The surface this antibody Fv covers on the SirA-like family protein from Photobacterium leiognathi is a helical face and the edge of a neighbouring strand. Leucines lie among positively charged arginine and lysine side chains, and the strand offers backbone for hydrogen bonding.

Target sequence: MEILSLDLTTQRCPLALLLAKRACAKLLSEQQLELRISDSGARSDIPRYLLNHGYIIDTVVNDNTQLVMLVKKGHASTC

Starting design: VH: QVQLVQSGAEVKKPGASVKVSCKASGYNFTTSELNWVRQAPGQGLEWMGWIFANGTMTNYAQKVQGRVTMTADTSTSTAYMDLRSLRSDDTAVYYCARYVSLDPDSYSYVWGQGTTVTVSS VL: DIVMTQTPLSLSVTPGQPASISCKSSQSLEEDPDDYLLYWYLQKPGQPPQLLIYKASNRASGVPDRFSGSGSGTDFTLKISRVEAEDVGIYYCMQDKGSSSTFGQGTKVEIK

Computed backbone of the complex, before any changes:
Amino acid sequence: MEILSLDLTTQRCPLALLLAKRACAKLLSEQQLELRISDSGARSDIPRYLLNHGYIIDTVVNDNTQLVMLVKKGHASTC
Amino acid sequence: QVQLVQSGAEVKKPGASVKVSCKASGYNFTTSELNWVRQAPGQGLEWMGWIFANGTMTNYAQKVQGRVTMTADTSTSTAYMDLRSLRSDDTAVYYCARYVSLDPDSYSYVWGQGTTVTVSS
Amino acid sequence: DIVMTQTPLSLSVTPGQPASISCKSSQSLEEDPDDYLLYWYLQKPGQPPQLLIYKASNRASGVPDRFSGSGSGTDFTLKISRVEAEDVGIYYCMQDKGSSSTFGQGTKVEIK
Repeated sequence: MEILSLDLTTQRCPLALLLAKRACAKLLSEQQLELRISDSGARSDIPRYLLNHGYIIDTVVNDNTQLVMLVKKGHASTC
Repeated sequence: QVQLVQSGAEVKKPGASVKVSCKASGYNFTTSELNWVRQAPGQGLEWMGWIFANGTMTNYAQKVQGRVTMTADTSTSTAYMDLRSLRSDDTAVYYCARYVSLDPDSYSYVWGQGTTVTVSS
Repeated sequence: DIVMTQTPLSLSVTPGQPASISCKSSQSLEEDPDDYLLYWYLQKPGQPPQLLIYKASNRASGVPDRFSGSGSGTDFTLKISRVEAEDVGIYYCMQDKGSSSTFGQGTKVEIK
């Protein structure tokens, strides 16, 4: 399982969200993305976007300074 | 004015490597991504990969995975594509391209002029 | 990969007449409601591709309004209301929703 990384802790929305969308769309099924976010708007918008688009998120860090998530593509629906 | 200016044509033998440069101007290089696309003679466009210029993230097409490295130097606003273990079917024009702009004053979906790489024995 | 299928692959048009090019994707290109990651390019002989339409229906800067894009989901169309000599070249659709950007096969437009 290859783990890629993108540090968005210096970015704010809308740029932070755009970059997160672009990076996650490029993920392959055998890859995960470690995503680091600090901006309060991005910390709300990015997880909401990813869940709404079927990504799987595992929260590694969630404190008052940053959010760190491991993101991977969701399973193809059989239902 | 947004521009992507690429390095000159290359002639290589099978098994060699090539490194193509792409110098950006007229926009904030560090807040944008670059794509590399190639076109074999008489063929359509083939995406090779993507790099985020202000970060460590790259993603490569399966066909070239393991043979390609894409890098960026933010101090010179220059991206690089290094393709190794060249084969005759790597003969193509190689483009760098900016698909997405976050600059509110610009819709600069721009392509470099192309770099011809010829691989022949 | 998302497969992009263009029709026709070749089109010969009398100057001043309309032209229409279809592009179908193997998966929906909708990112958000009414936000489709579908792009149209024109490649003139000896030149790099140039963007005509972004996000299915938005003309790029400097593109004449005789060019229009439409469509949704998996079916998209580029229309040229009045073909001019300068419109000759190969037209590509491209998707940028998947992990790889993929292009259609191209549609060669010629003046007869």

Binder residues are marked VH or VL, and unmarked residues are the target's. Numbering runs sequentially along each chain rather than following an antibody scheme. All structures and outcomes here are computed, not measured. Each step mutates the parent sequence, the best design so far.

Step 1 is VH N54L, in CDR-H2, where the asparagine has no stable target contact. Predicted affinity increases, and the mutation is kept. The leucine rests against Q11 and forms a backbone hydrogen bond with D7, while VL D32 loses its salt bridge to K21. The added packing probably helps.

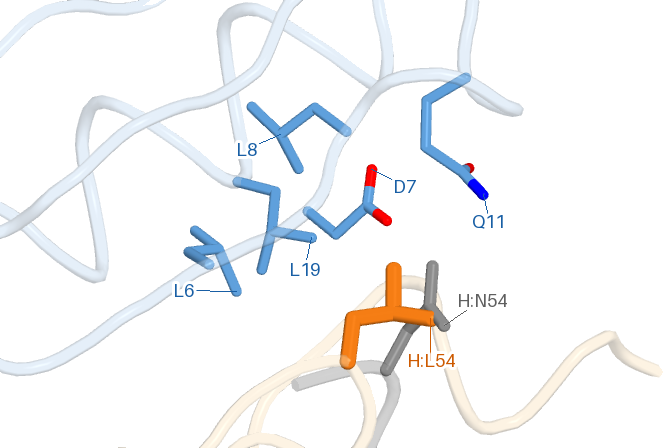
VH N54L near D7 and Q11, with the old binder laid onto the new pose, the old side chain gray, the new one orange and target residues blue. Dashes in these pictures mark polar contacts in a single prediction; a bond that most other predictions lack is treated as absent in the text.

Step 2 pairs VH T31S in CDR-H1 with VL P33D in CDR-L1. The threonine grazes Q11 and L19, and the proline has no lasting contact. The variant is predicted to bind better and becomes the parent sequence. The serine brushes Q11, L15 and L19, and the aspartate finds no steady partner. These contacts neither explain the gain nor assign it to one mutation.

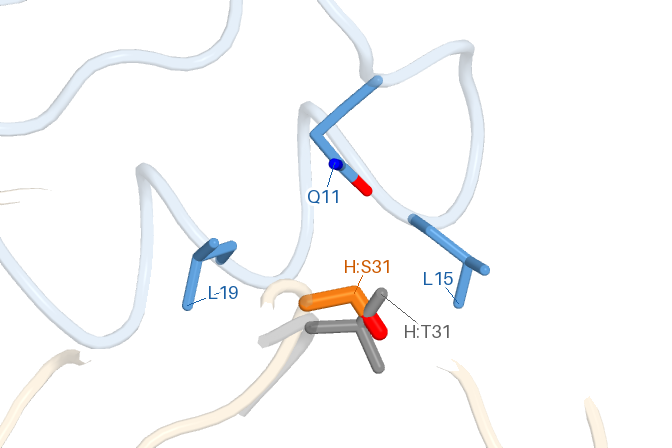
VH T31S beside Q11, L15 and L19.

Step 3 combines VH G55Y and VL D32T. The glycine lightly touches S5 and L6; the aspartate, in this parent sequence, forms a salt bridge with K21 and both hydrogen-bonds to and leans on H53. Predicted affinity decreases sharply, and both mutations are dropped. The variant cannot be placed reliably on the target. A tyrosine ring may crowd the strand, but its effect is not isolated.

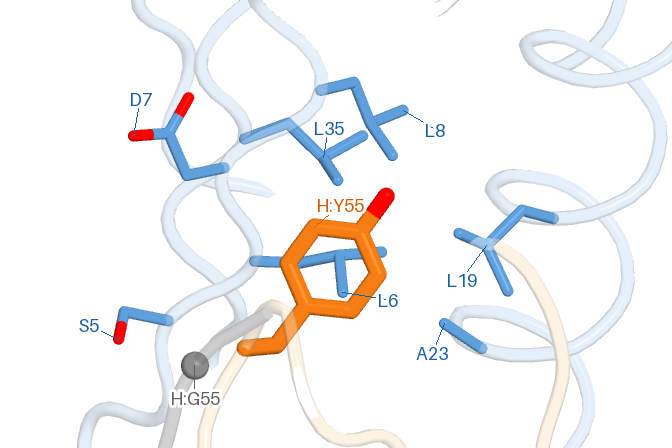
VH G55Y near S5, L6 and D7, with the variant laid onto the earlier pose.

Step 4 makes VH M57Q and VL S99L. The methionine nestles among L4, A23, K26, L27 and L33, and the CDR-L3 serine lies against K26. Predicted affinity is much lower, so the parent sequence stands. No dependable pose emerges. Polar glutamine plausibly suits this largely hydrophobic patch poorly, though the bulkier leucine could also contribute.

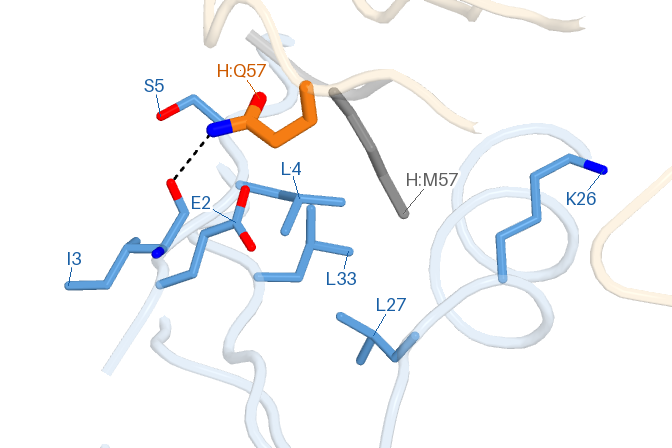
VH M57Q among L4, K26, L27 and L33.

Step 5 tries VL D32S and VL S99A, replacing the aspartate that engages K21 and H53 and the serine next to K26. Predicted affinity is about the same, and neither is adopted. VL S32 only skims H53, VL A99 sits against L28, and VH Y107 leaves L18. The salt bridge to K21 may matter little.

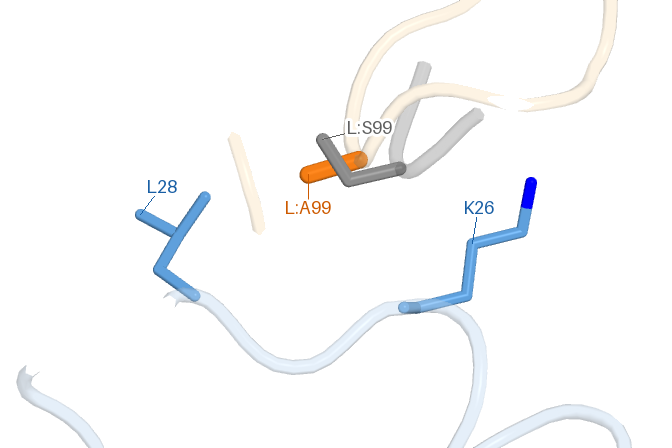
VL S99A with K26 and L28.

Step 6 is VH S32W, at a CDR-H1 serine that just reaches L19. The variant is predicted to bind far worse and is set aside. The tryptophan makes no stable target contact, and VH F52 loses its packing against K26. The large ring may disturb the binder's own loops.

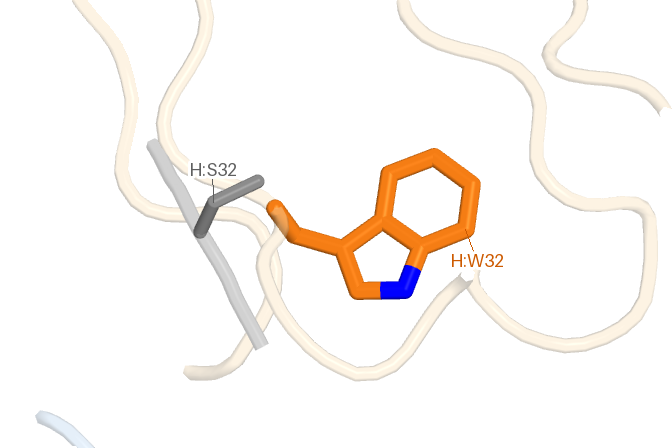
VH S32W, with the old binder laid onto the new pose and no target residue close enough to draw.

Step 7, VH E33A, replaces a CDR-H1 glutamate that lies along R22 and forms a salt bridge with it. Predicted affinity decreases steeply, and the glutamate stays. The variant's pose is uncertain, but alanine cannot balance the arginine's charge, which likely accounts for the loss.

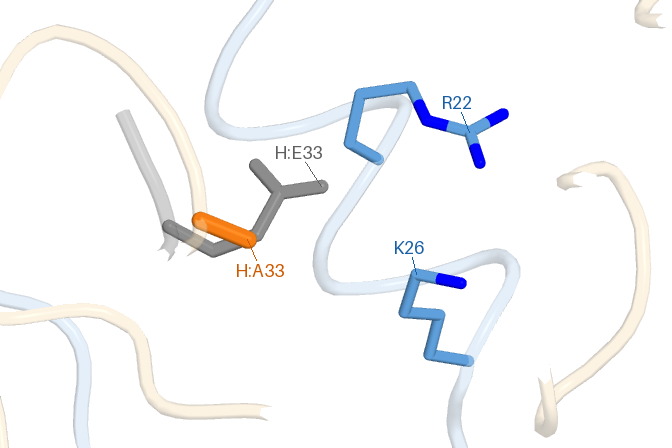
VH E33A near R22 and K26.

Step 8 is VH S31N, where the serine lightly contacts Q11, L15 and L19. Predicted affinity is lower, and serine is retained. The asparagine presses against L15, while VH F52 loses L19 and VH Y107 loses L18. The larger side chain may shift the binder away from these hydrophobic contacts.

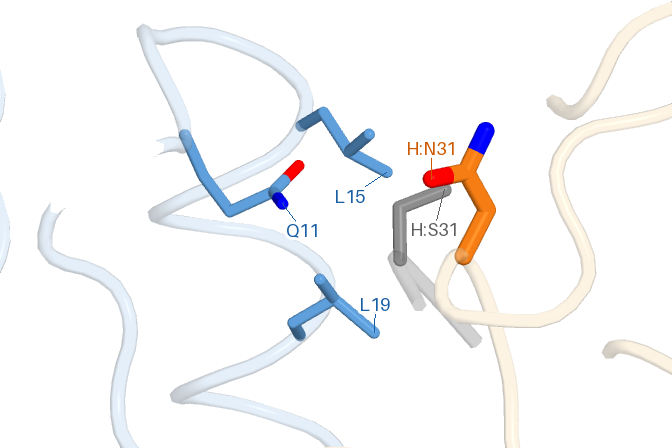
VH S31N beside Q11, L15 and L19.

Step 9, VH L54N, restores the starting residue where leucine touches Q11 and bonds to the D7 backbone. The reversion is predicted to bind worse, so leucine remains. Asparagine keeps the backbone bond and adds hydrogen bonding and packing with D7, but gives up Q11. VH V100 replaces VH Y99 against R22, and VH Y107 loses L18. Since either residue can make the backbone bond, leucine's advantage probably lies in side-chain packing.

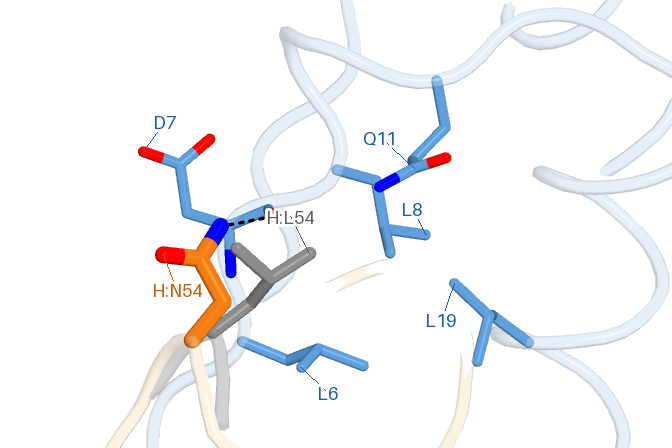
VH L54N near D7 and Q11.

Step 10 puts VH E33W at the glutamate paired with R22. Predicted affinity is far lower, and the mutation is discarded. No reliable pose is found. With small and large neutral replacements faring alike, the missing negative charge is the simplest explanation.

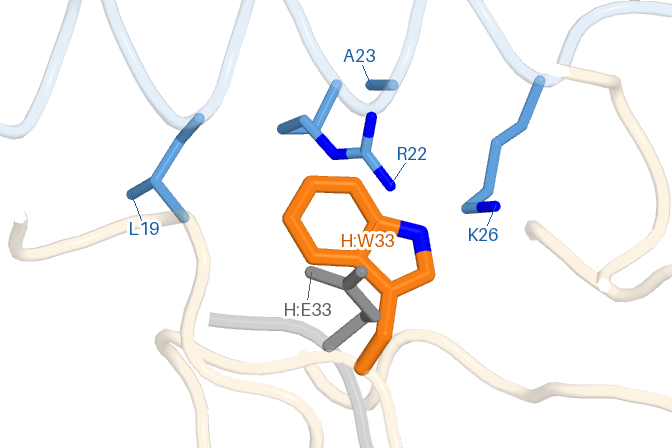
VH E33W with L19, R22, A23 and K26.

Step 11 is VH G55H, at the glycine that grazes S5 and L6. Predicted affinity decreases greatly, and glycine stays. The complex is too uncertain to read contacts from. As with tyrosine, there may be no room for a ring, or the loop may need a backbone shape that glycine adopts most easily.

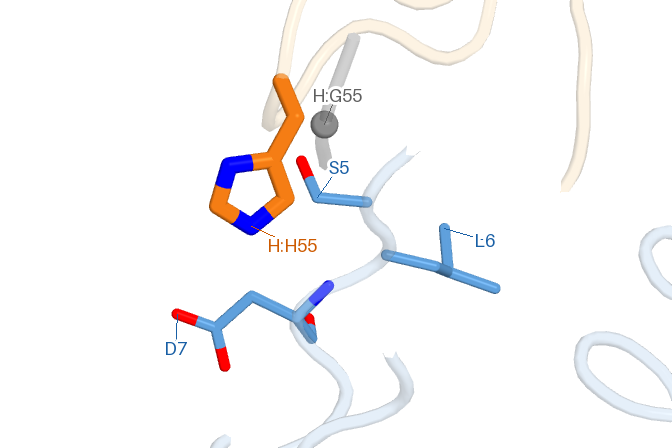
VH G55H beside S5, L6 and D7, with the variant laid onto the earlier pose.

Step 12 joins VH W50D and VH M57W in CDR-H2. VH W50 rests on K26, and VH M57 occupies the patch around L4, A23 and L33. The pair is predicted to bind much worse and is not kept. It yields no trustworthy pose. A rigid tryptophan may fit the patch less well than flexible methionine, but the two mutations cannot be separated.

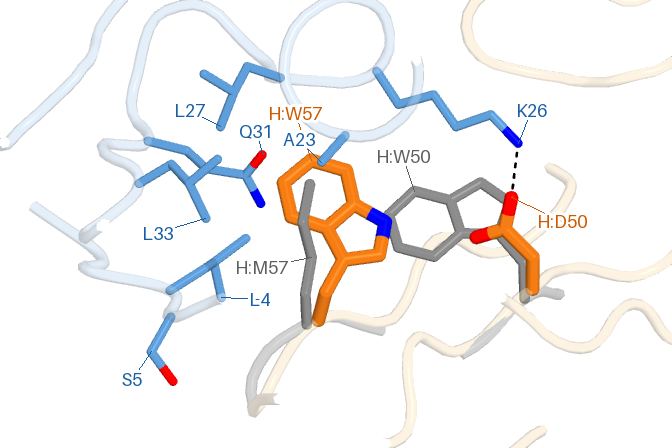
VH M57W and VH W50D near L4, A23, K26 and L33.

Step 13 tests VL D32S alone, removing the aspartate that contacts K21 and H53. Predicted affinity is essentially unchanged, and the parent sequence is left as it is. Serine retains only a glancing contact with H53. The lost polar bonds seem to add little, perhaps because water competes for them.

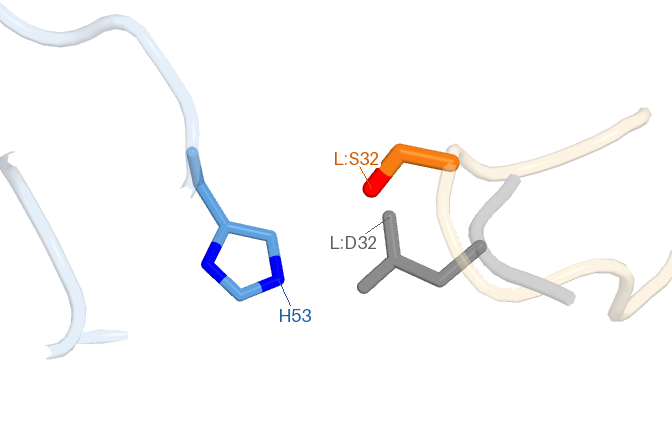
VL D32S beside H53, with the old binder laid onto the new pose.

Step 14 is VH W50R, at the tryptophan lying against K26. Predicted affinity increases greatly, giving a new parent sequence. The arginine still contacts K26, although its positive charge sits close to those of R22 and K26. VH M57 gains a backbone bond with S5, VH N59 bonds to the K26 backbone, and VH L102 meets L18. Meanwhile VH F52 loses L19 and K26, and VH Y99 loses R22. The arginine's own contacts do not explain the gain; the binder may settle better overall, with VH E33 and VL D96 offsetting the repulsion.

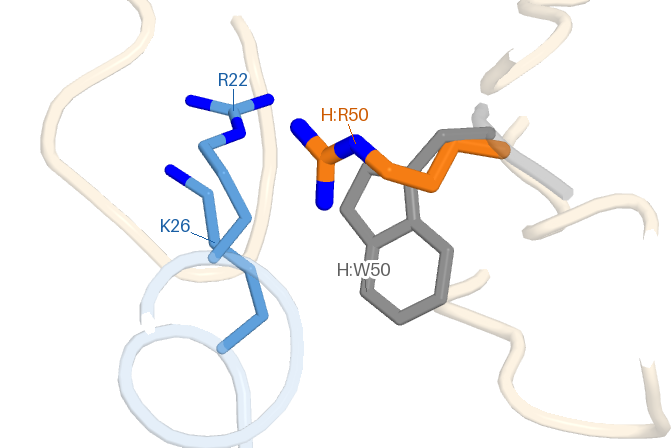
VH W50R near R22 and K26.

Step 15 combines VH T56V and VH L102I. The threonine hydrogen-bonds to S5 through both backbone and side chain, and the CDR-H3 leucine contacts L18, L19 and R22. Predicted affinity is much lower, and neither is carried forward. Valine keeps only the bonds made by its backbone, and isoleucine has no stable contact. VH M57 also loses its S5 bond and L27 contact, and VL K97 its bond to K26. Either the missing hydroxyl or isoleucine's different branching could be responsible.

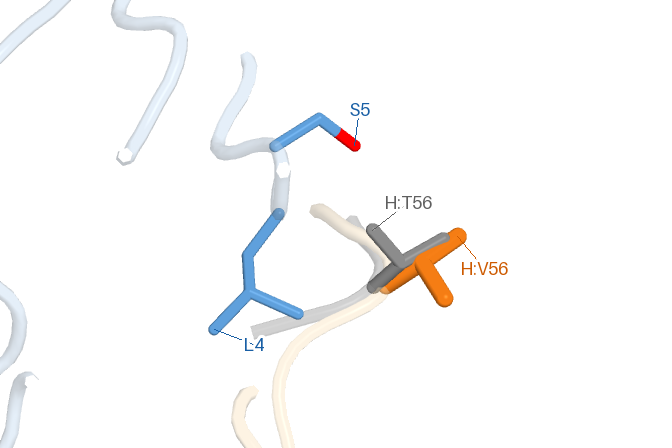
VH T56V beside L4 and S5.

Step 16 makes VH T56L alone, at the same threonine bonded to S5. This variant is predicted to bind far worse, so threonine stays. Leucine's backbone still bonds to S5, but the side-chain bonds vanish. VH M57 loses L27, VH L102 loses L19, and VL K97 loses its bond to K26. The hydroxyl, absent from both valine and leucine, probably holds the loop against the strand.

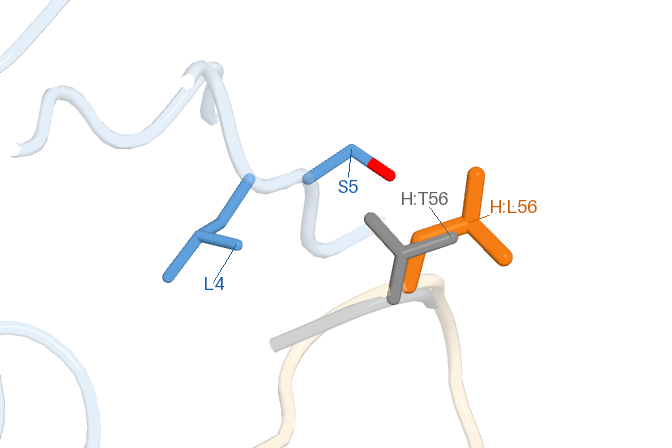
VH T56L beside L4 and S5.

Step 17 pairs VH N28G with VL S99A. The CDR-H1 asparagine has no steady target partner, and the serine touches K26. Predicted affinity is higher, and both are kept. Glycine likewise makes no stable contact, and alanine stays against K26. VH Y99 regains R22 and VL D32 gains a hydrogen bond to H53, while VH L102 loses L19. The benefit may be indirect, and neither mutation is tested alone.

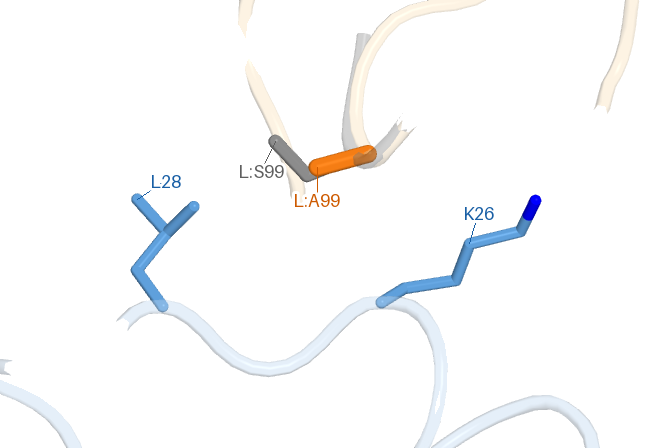
VL S99A near K26 and L28.

The best design overall comes from step 17 and is predicted to bind far better than the start, with a confidently modelled interface. It carries VH N28G, VH T31S, VH W50R, VH N54L, VL P33D and VL S99A.

Final design: VH: QVQLVQSGAEVKKPGASVKVSCKASGYGFTSSELNWVRQAPGQGLEWMGRIFALGTMTNYAQKVQGRVTMTADTSTSTAYMDLRSLRSDDTAVYYCARYVSLDPDSYSYVWGQGTTVTVSS VL: DIVMTQTPLSLSVTPGQPASISCKSSQSLEEDDDDYLLYWYLQKPGQPPQLLIYKASNRASGVPDRFSGSGSGTDFTLKISRVEAEDVGIYYCMQDKGASSTFGQGTKVEIK

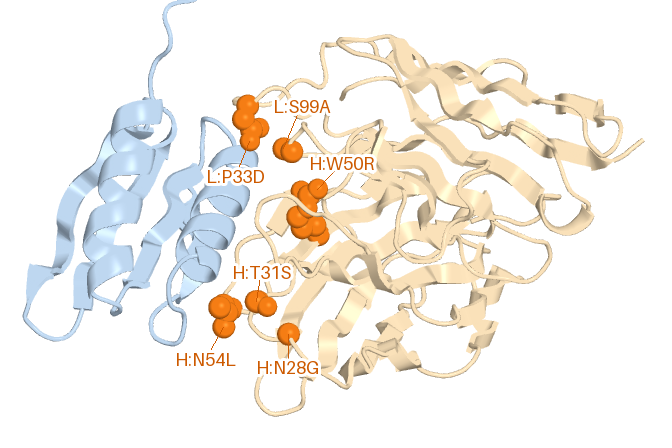
The whole final complex, with the target pale blue, the binder pale orange and side chains that differ from the start as orange spheres.

Against this target, the predictions favor a CDR-H2 that follows the strand edge: leucine at VH 54 against Q11, glycine at VH 55, a threonine hydroxyl at VH 56 for S5, and probably a flexible hydrophobic side chain at VH 57, which is only changed in paired mutations. Aromatic VH F52 spans L6, R22 and A23. On the helix, they favor acidic partners for the basic residues, above all VH E33 for R22; VL D96, never mutated, pairs with R22 and K26, while the CDR-L3 backbone hydrogen-bonds to K26. Arginine is preferred to tryptophan at VH 50 despite the nearby positive charges, and serine to asparagine at VH 31, whereas VL 32 can do without its charge. The predictions argue against rings at VH 32 or VH 55, a neutral residue at VH 33, and a purely hydrophobic side chain at VH 56.